The target is an HPt domain-containing protein.

Target sequence: MSPTEDKTGADGSAEHNFGDAIDMNTFDQILEMDDPGNDDFSSSIVFGFFTQAQETFDNMDTALTQKDLKTLSELGHFLKGSSATLGLVKVRDGCEKIQRYGKNENLDGSSEPDSELCLKRITEALVTVKADYQDVEGKLKAYYAKDDEA

Starting minibinder: MSDEEKREIIELVRKLKAKFFRLIENGGSFEEIRELFYETLEQAKKLKGISDRILRLLRLGLSIPVNLRNFKPLFIRFLERLIDRIEAQ

Computed backbone of the complex, before any changes:
Amino acid sequence: MSPTEDKTGADGSAEHNFGDAIDMNTFDQILEMDDPGNDDFSSSIVFGFFTQAQETFDNMDTALTQKDLKTLSELGHFLKGSSATLGLVKVRDGCEKIQRYGKNENLDGSSEPDSELCLKRITEALVTVKADYQDVEGKLKAYYAKDDEA
Amino acid sequence: MSDEEKREIIELVRKLKAKFFRLIENGGSFEEIRELFYETLEQAKKLKGISDRILRLLRLGLSIPVNLRNFKPLFIRFLERLIDRIEAQ
Repeated sequence: MSPTEDKTGADGSAEHNFGDAIDMNTFDQILEMDDPGNDDFSSSIVFGFFTQAQETFDNMDTALTQKDLKTLSELGHFLKGSSATLGLVKVRDGCEKIQRYGKNENLDGSSEPDSELCLKRITEALVTVKADYQDVEGKLKAYYAKDDEA
Repeated sequence: MSDEEKREIIELVRKLKAKFFRLIENGGSFEEIRELFYETLEQAKKLKGISDRILRLLRLGLSIPVNLRNFKPLFIRFLERLIDRIEAQ
């Protein structure tokens, strides 16, 4: 058996040092839509996401203060989708946790009727999601700064 | 792909762009926009000549208005660029 000689021959993911924070199969699809030498489209998507993510985190902080699990679940679902679109896999996974806990669920989907436990878990997950977000935000900002220096 | 297959894919994307634009102009709900995109993806899967690359790009583009709610104008731009890429093949 001869596996097709190599699915890594393109070297696309090796050109960007994002580690495991970004799924390059997803993010490269956004980069494909840029014209050669022009990153206006992809940077608009990415920097628009930064604005949306910060607004969403602010709204989550407010919803936590109000103990509003339903709003937290909706915000988690929203940011999960946004993160998935860009390939931000750690942020996406953390937002899924927030979405599930906001629905009074454990991570396996089973019911968790203790709403105070759900709020505590969201508080903890939000710390991790914000840290993962800040990491990937820094990497993407550096990426677009290097392209501008061309 | 053949020129006929290209035209079918491009026509589908142009119809999506036109319907999306009308929904924005008429204050269409998020749910209406989401349904339009799911229907469009299902139609695209049935087209002869549709490649996995084009399906991935269309799927990614169909996620933008659902997931990044303040980027509706960018979705129209995305569809225009997708048409350009298909034509350049």

Every structure and outcome here is a computer prediction of binding, and none has been measured.

We begin with two replacements in the binder, R69N in a loop and R85K in helix 4, and predicted affinity is about the same. Arg69 only grazes target Gln52 and Phe78, while Arg85 hydrogen-bonds to the target backbone at Glu32 and Asp34 and rests on Met33. The variant cannot be placed reliably, so we cannot tell what becomes of those contacts. The starting design remains the parent, the design we build on until a variant outranks it.

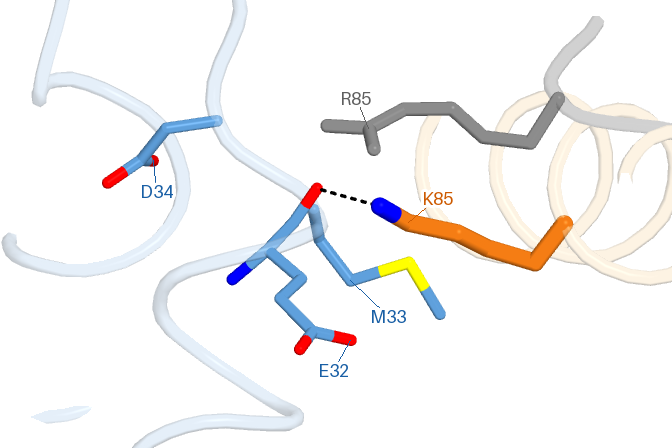
R85K beside target Glu32, Met33 and Asp34, with the old side chain gray, the new one orange and target residues blue. In every panel, a dashed line is a polar contact in that particular model; the description keeps to bonds found in a majority of the models.

Next come R56L in helix 3 and R81Y in helix 4, and this variant ranks worse. Arg56 lies against target Gln29, and Arg81 lies across target Met33 and Phe41 while forming a salt bridge with Asp35. Tyrosine cannot supply that positive charge, which may matter, but the pose is uncertain and either replacement could be responsible.

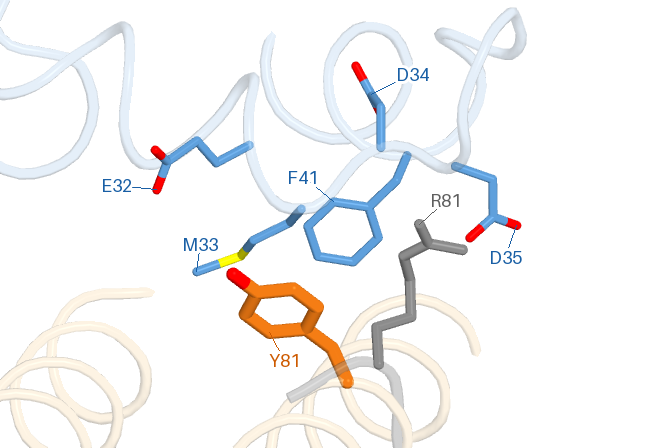
R81Y with target Met33, Asp35, Phe41 and their neighbors.

With L74A, in helix 4, there is no real predicted gain or loss. Leu74 makes a hydrophobic contact with target Ile45, and alanine has much less reach. That contact seems dispensable in this parent, although we have no dependable pose for the variant.

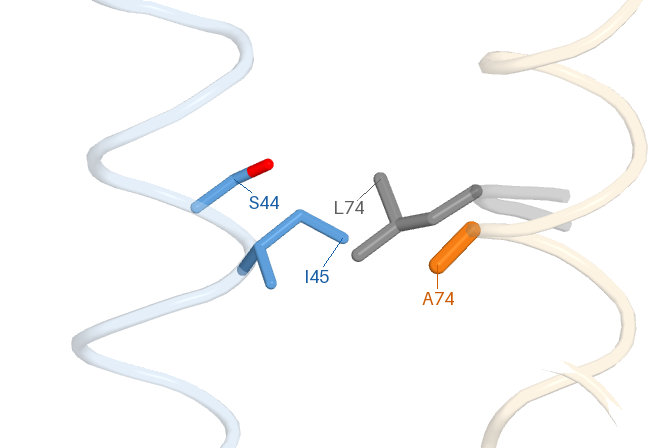
L74A next to target Ser44 and Ile45.

Combining R56S with R81K leaves the ranking about where it was. Ser56 hardly reaches target Gln29, but Lys81 preserves both the packing on target Met33 and Phe41 and the salt bridge to Asp35. Like arginine, lysine offers a hydrocarbon stem with a charged tip. Elsewhere, Leu74 picks up target Phe41 and Arg85 forms a salt bridge with target Glu32, to no net benefit.

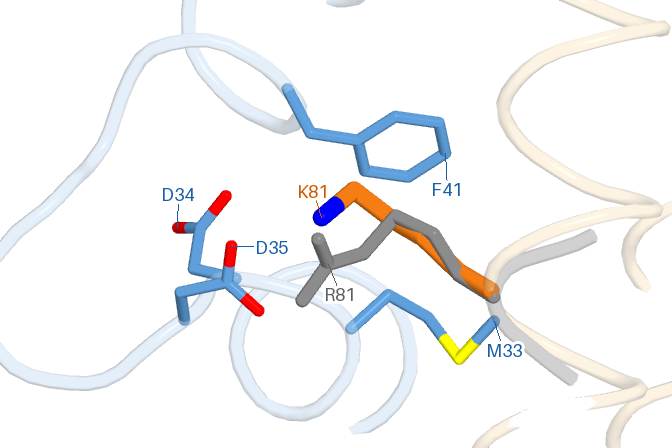
R81K among target Met33, Asp34, Asp35 and Phe41.

L57Q, in helix 3, is expected neither to help nor to hurt. Leucine sits against target Gln29 and Met33, whereas the polar glutamine only brushes those residues and Glu32. Close packing here is apparently not essential.

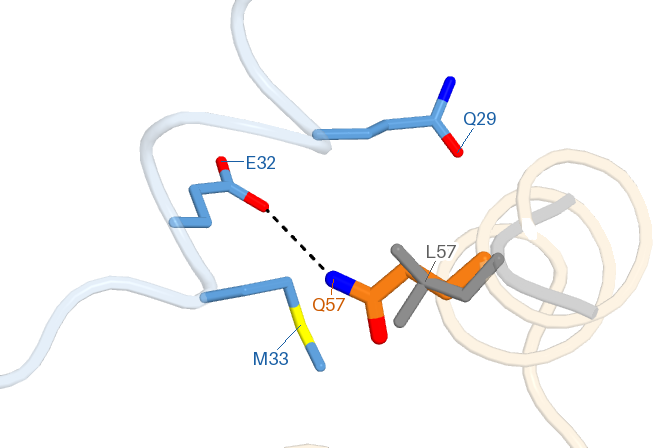
L57Q facing target Gln29, Glu32 and Met33.

Farther along helix 3 we have N67Q, and the modelled interface holds steady. Asn67 contacts target Gly81 and hydrogen-bonds to Thr85. Glutamine, one methylene longer, leans on the target's Phe78 instead, and binder Arg85 loses its bond to the backbone of target Glu32. Perhaps the new contact offsets the lost ones.

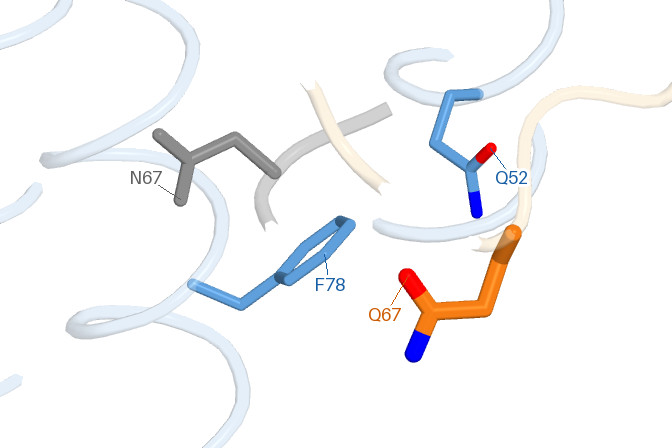
N67Q near target Gln52 and Phe78, with the old binder laid onto the new pose.

The pair R81K and R85Y ranks about level with the parent. Lys81 retains the packing and the salt bridge, and adds a hydrogen bond to the backbone of target Met33. Tyr85 finds no lasting partner, which suggests that the bonds from Arg85 to the target backbone can be spared or compensated.

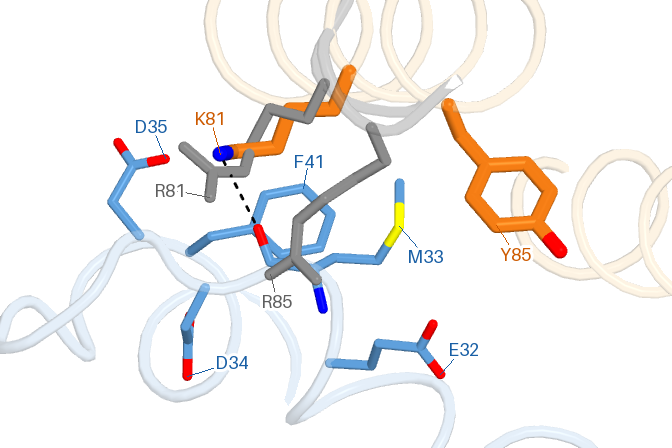
R81K and R85Y with target Glu32 through Asp35 and Phe41.

Now take I64K in helix 3 with F78D in helix 4: the result is a predicted loss. Ile64 only skims target Ile45, but the binder's Phe78 presses against target Met33 and Phe41. Both replacements put a charge near hydrophobic side chains, where shedding water is costly. That is a plausible cause, though the variant has no trustworthy pose and we cannot separate the two effects.

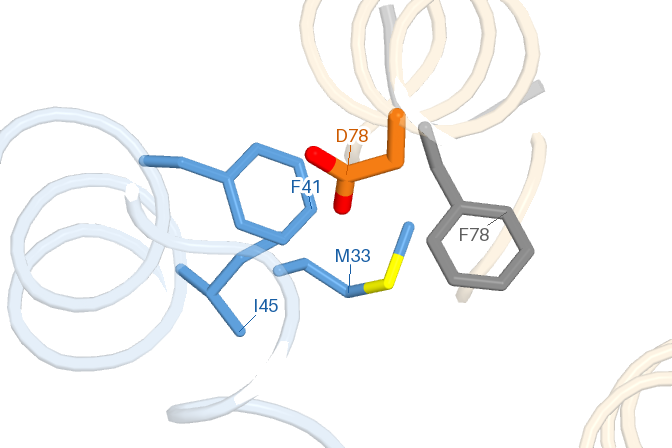
F78D near target Met33, Phe41 and Ile45, with the variant laid onto the parent's pose.

Predicted affinity hardly moves with S63R, in helix 3. Serine makes glancing contact with target Thr85, and the much longer arginine merely adds an equally faint touch on target Thr26. The extra reach finds no firm partner.

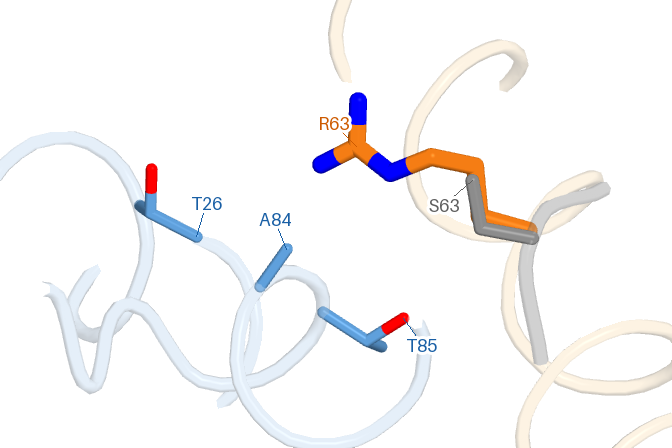
S63R alongside target Thr26, Ala84 and Thr85.

N70F in the loop, together with L74I, also ranks about the same. Asn70 has no persistent target contact to lose, and isoleucine keeps a hydrophobic group at the position facing target Ile45. The pose is too uncertain to say what either new side chain does.

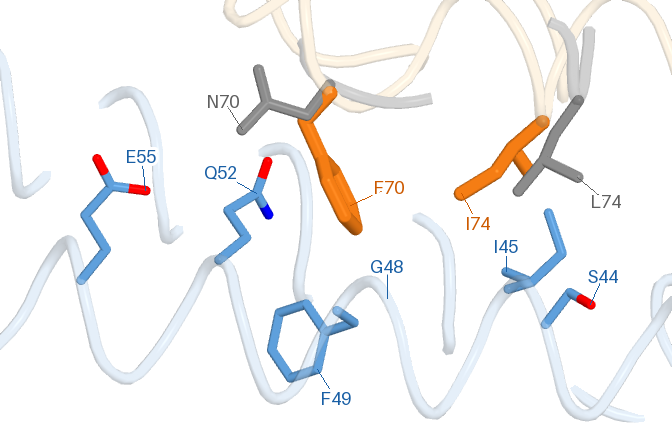
L74I and N70F with target Ser44, Ile45, Gly48, Phe49, Gln52 and Glu55.

R81K on its own leaves the modelled interface essentially as good as before. Lysine covers target Met33 and Phe41 and pairs with Asp35, just as arginine does. In this parent, either long, positive side chain appears to serve.

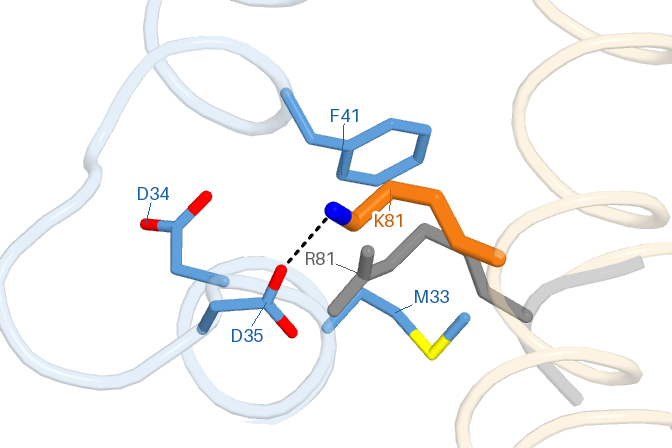
R81K against target Met33, Asp34, Asp35 and Phe41.

In the loop after helix 3, L68F brings a large predicted gain. Leu68 packs only against target Ser82, whereas phenylalanine keeps that contact and extends to target Ile45, Phe49 and Thr85. The likely explanation is that the broad ring fills a partly hydrophobic hollow that leucine leaves open. Binder Asn67 also gains contact with target Ser82, and Arg81 settles closer against target Asp35. This variant becomes the parent.

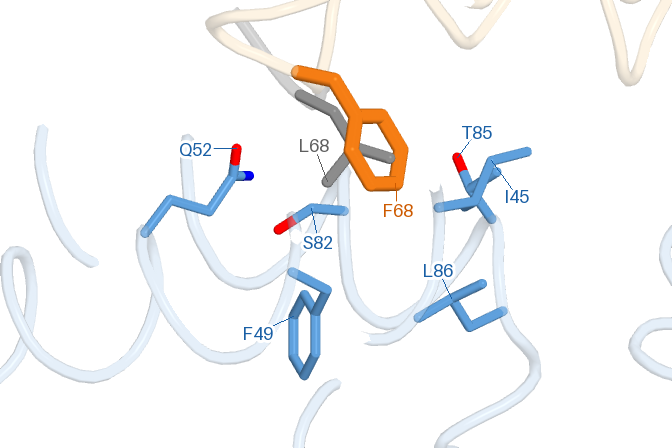
L68F amid target Ile45, Phe49, Gln52, Ser82, Thr85 and Leu86.

On that parent, we add R77Y and L82I in helix 4, and the modelled interface deteriorates sharply. The local contacts do not explain it: Tyr77 meets target Phe41 as arginine did, and residue 82 stays at the fringe of target Met33. Elsewhere, however, hydrogen bonds present in this parent disappear, from Ser63 to target Thr85 and from Arg81 to the target backbone at Met33 and Asp34. A bulky ring or a beta-branched side chain might disturb how the helix sits, but neither is tested alone.

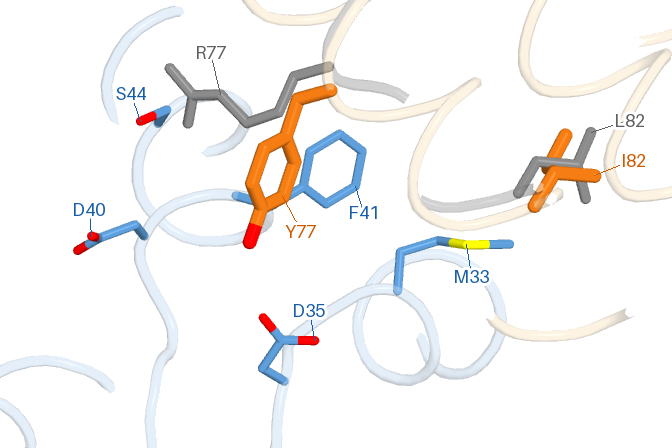
R77Y and L82I with target Met33, Asp35, Asp40, Phe41 and Ser44.

With L74I alone, predicted affinity is lower. Leu74 now contacts target Ser44 and Ile45, and isoleucine keeps only Ile45. Leu57 also loses target Gln29, while Ser63 and Arg81 lose their hydrogen bonds to target Thr85 and Met33, respectively. New contacts from Arg81 to target Phe41 and from Arg85 to target Asp35 evidently do not compensate. The earlier parent tolerated alanine here, and isoleucine alongside N70F, so the preference for leucine seems to depend on context.

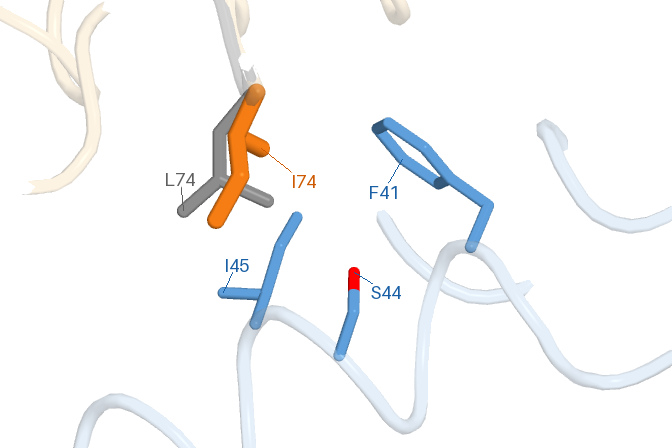
L74I beside target Phe41, Ser44 and Ile45.

The variant carrying R69K and R77E ranks better. Lys69 keeps this parent's main-chain hydrogen bond to target Gln52 and salt bridge to Glu55, but gives up contact with the target's Phe78. Glu77 still rests on target Phe41 despite the reversed charge. Arg81 gains packing on target Phe41, while losing its packing on Asp35 and its bond to the Asp34 backbone. These exchanges offer no clear explanation, and neither replacement can take the credit alone. Both go forward with Phe68 in the new parent.

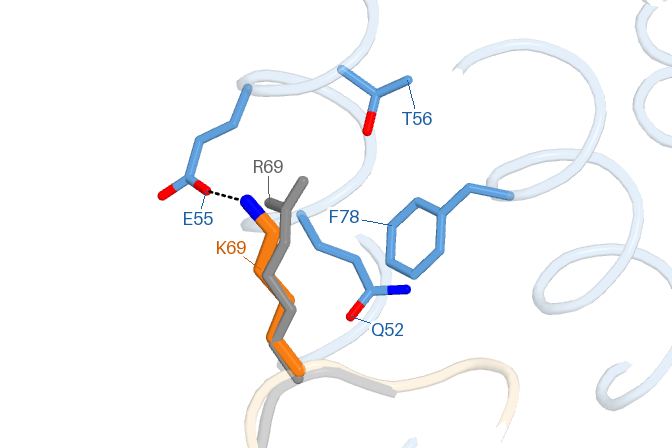
R69K near target Gln52, Glu55, Thr56 and Phe78.

With F78W and R85K, both in helix 4, the modelled interface improves greatly. The binder's Phe78 contacts target Met33 and Phe41, and tryptophan spreads over Ile30 and Ile45 as well. Lys85 keeps the bond to the backbone of target Glu32 and lies against Glu32 and Met33, but lacks arginine's other backbone bonds and its salt bridge to Asp35. Fuller coverage of the hydrophobic patch by the larger ring is an attractive explanation, especially as R85K made little difference earlier alongside R69N. Still, tryptophan is never tested alone, and the two enter the parent together.

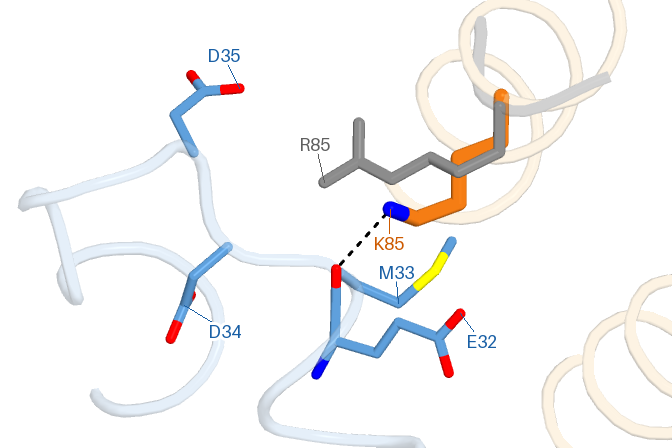
R85K with target Glu32, Met33, Asp34 and Asp35.

Changing that lysine, K85I, leaves predicted affinity roughly unchanged. Isoleucine stays against target Met33 but loses the hydrogen bond and packing at Glu32, and binder Leu57 lets go of that same glutamate. Once again, polar contacts from position 85 look optional. The parent keeps Lys85.

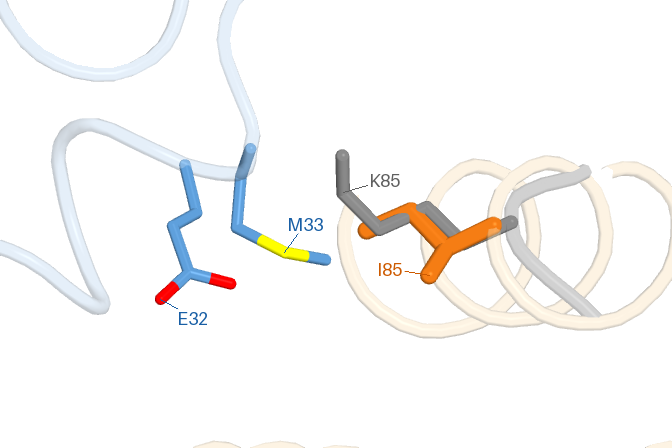
K85I next to target Glu32 and Met33.

Back in the loop, F68A is expected to hurt badly. Alanine holds none of the ring's contacts with target Ile45, Phe49, Ser82 and Thr85, and the binder shifts. Leu74 gains target Phe41 and Ser44, but Leu57 leaves target Glu32 and Met33, and the backbone of Asn67 loses its bond to target Gln52. Taken with L68F, this suggests that the ring anchors the binder's position.

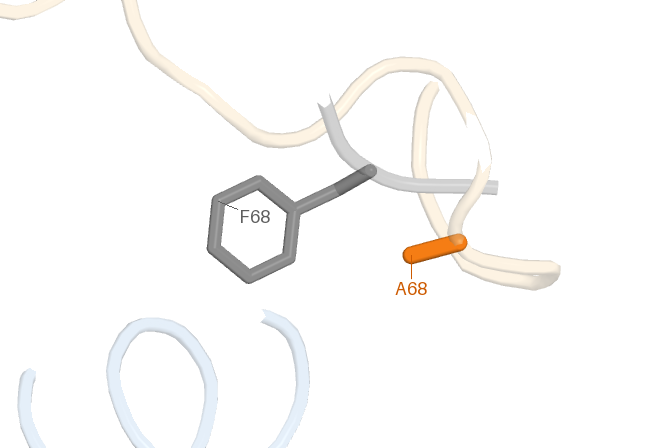
F68A with the old binder laid onto the new pose and no target residue close enough to draw.

Next door, N67L produces a large predicted loss. Leucine is similar in size, and it preserves the packing on target Gly81 and Ser82 and the main-chain bond to Gln52. Having no side-chain amide, though, it loses the hydrogen bonds to target Thr85 and the Gly81 backbone, and binder Phe68 slips away from target Ile45. Glutamine also lost the Thr85 bond, yet was tolerated in the starting design. So polarity may be what counts, or these bonds may matter more in the present parent.

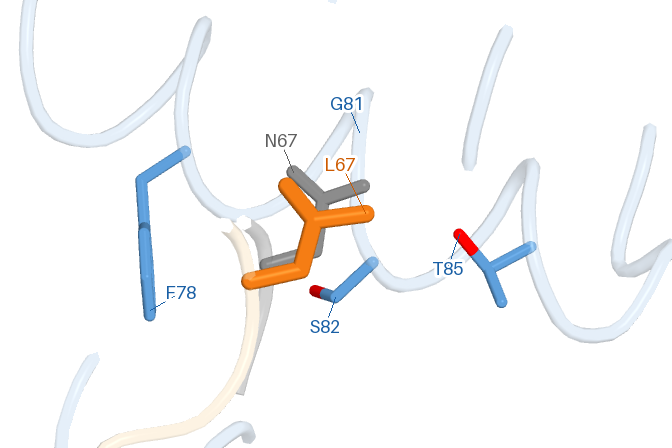
N67L facing target Phe78, Gly81, Ser82 and Thr85.

The best design overall therefore carries L68F, R69K, R77E, F78W and R85K. It ranks far better than the start, and its interface is predicted with confidence.

Final sequence: MSDEEKREIIELVRKLKAKFFRLIENGGSFEEIRELFYETLEQAKKLKGISDRILRLLRLGLSIPVNFKNFKPLFIEWLERLIDKIEAQ

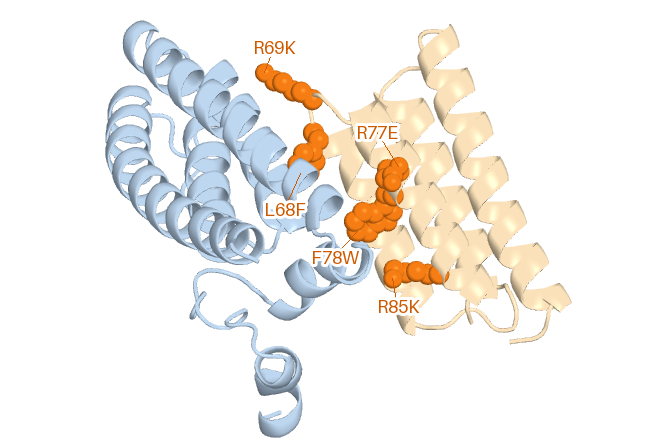
The whole final complex, with the target pale blue, the binder pale orange and side chains that differ from the start as orange spheres.

So what does this target want from a binder? The predictions favor large aromatic side chains at two positions. Phenylalanine at 68, against target Ile45, Phe49, Ser82 and Thr85, has the most direct support. Tryptophan at 78, over target Ile30, Met33, Phe41 and Ile45, is favored in combination with Lys85.

Around those rings, the predictions favor well-placed polar groups: asparagine at 67 for target Gly81 and Thr85, and a long, positive side chain at 81 that crosses target Met33 and Phe41 to reach Asp35. Lys69, opposite target Glu55, and Glu77, on target Phe41, are favored as a pair. Leucine is the safer choice at 74. Binder position 85 is forgiving, as are 56, 57 and 63, at least in the starting design.

The changes to avoid, on these predictions, are shrinking residue 68 to alanine and putting hydrophobic leucine at 67. The paired replacements also caution against charges at 64 and 78, against Leu56 with Tyr81, and especially against Tyr77 with Ile82.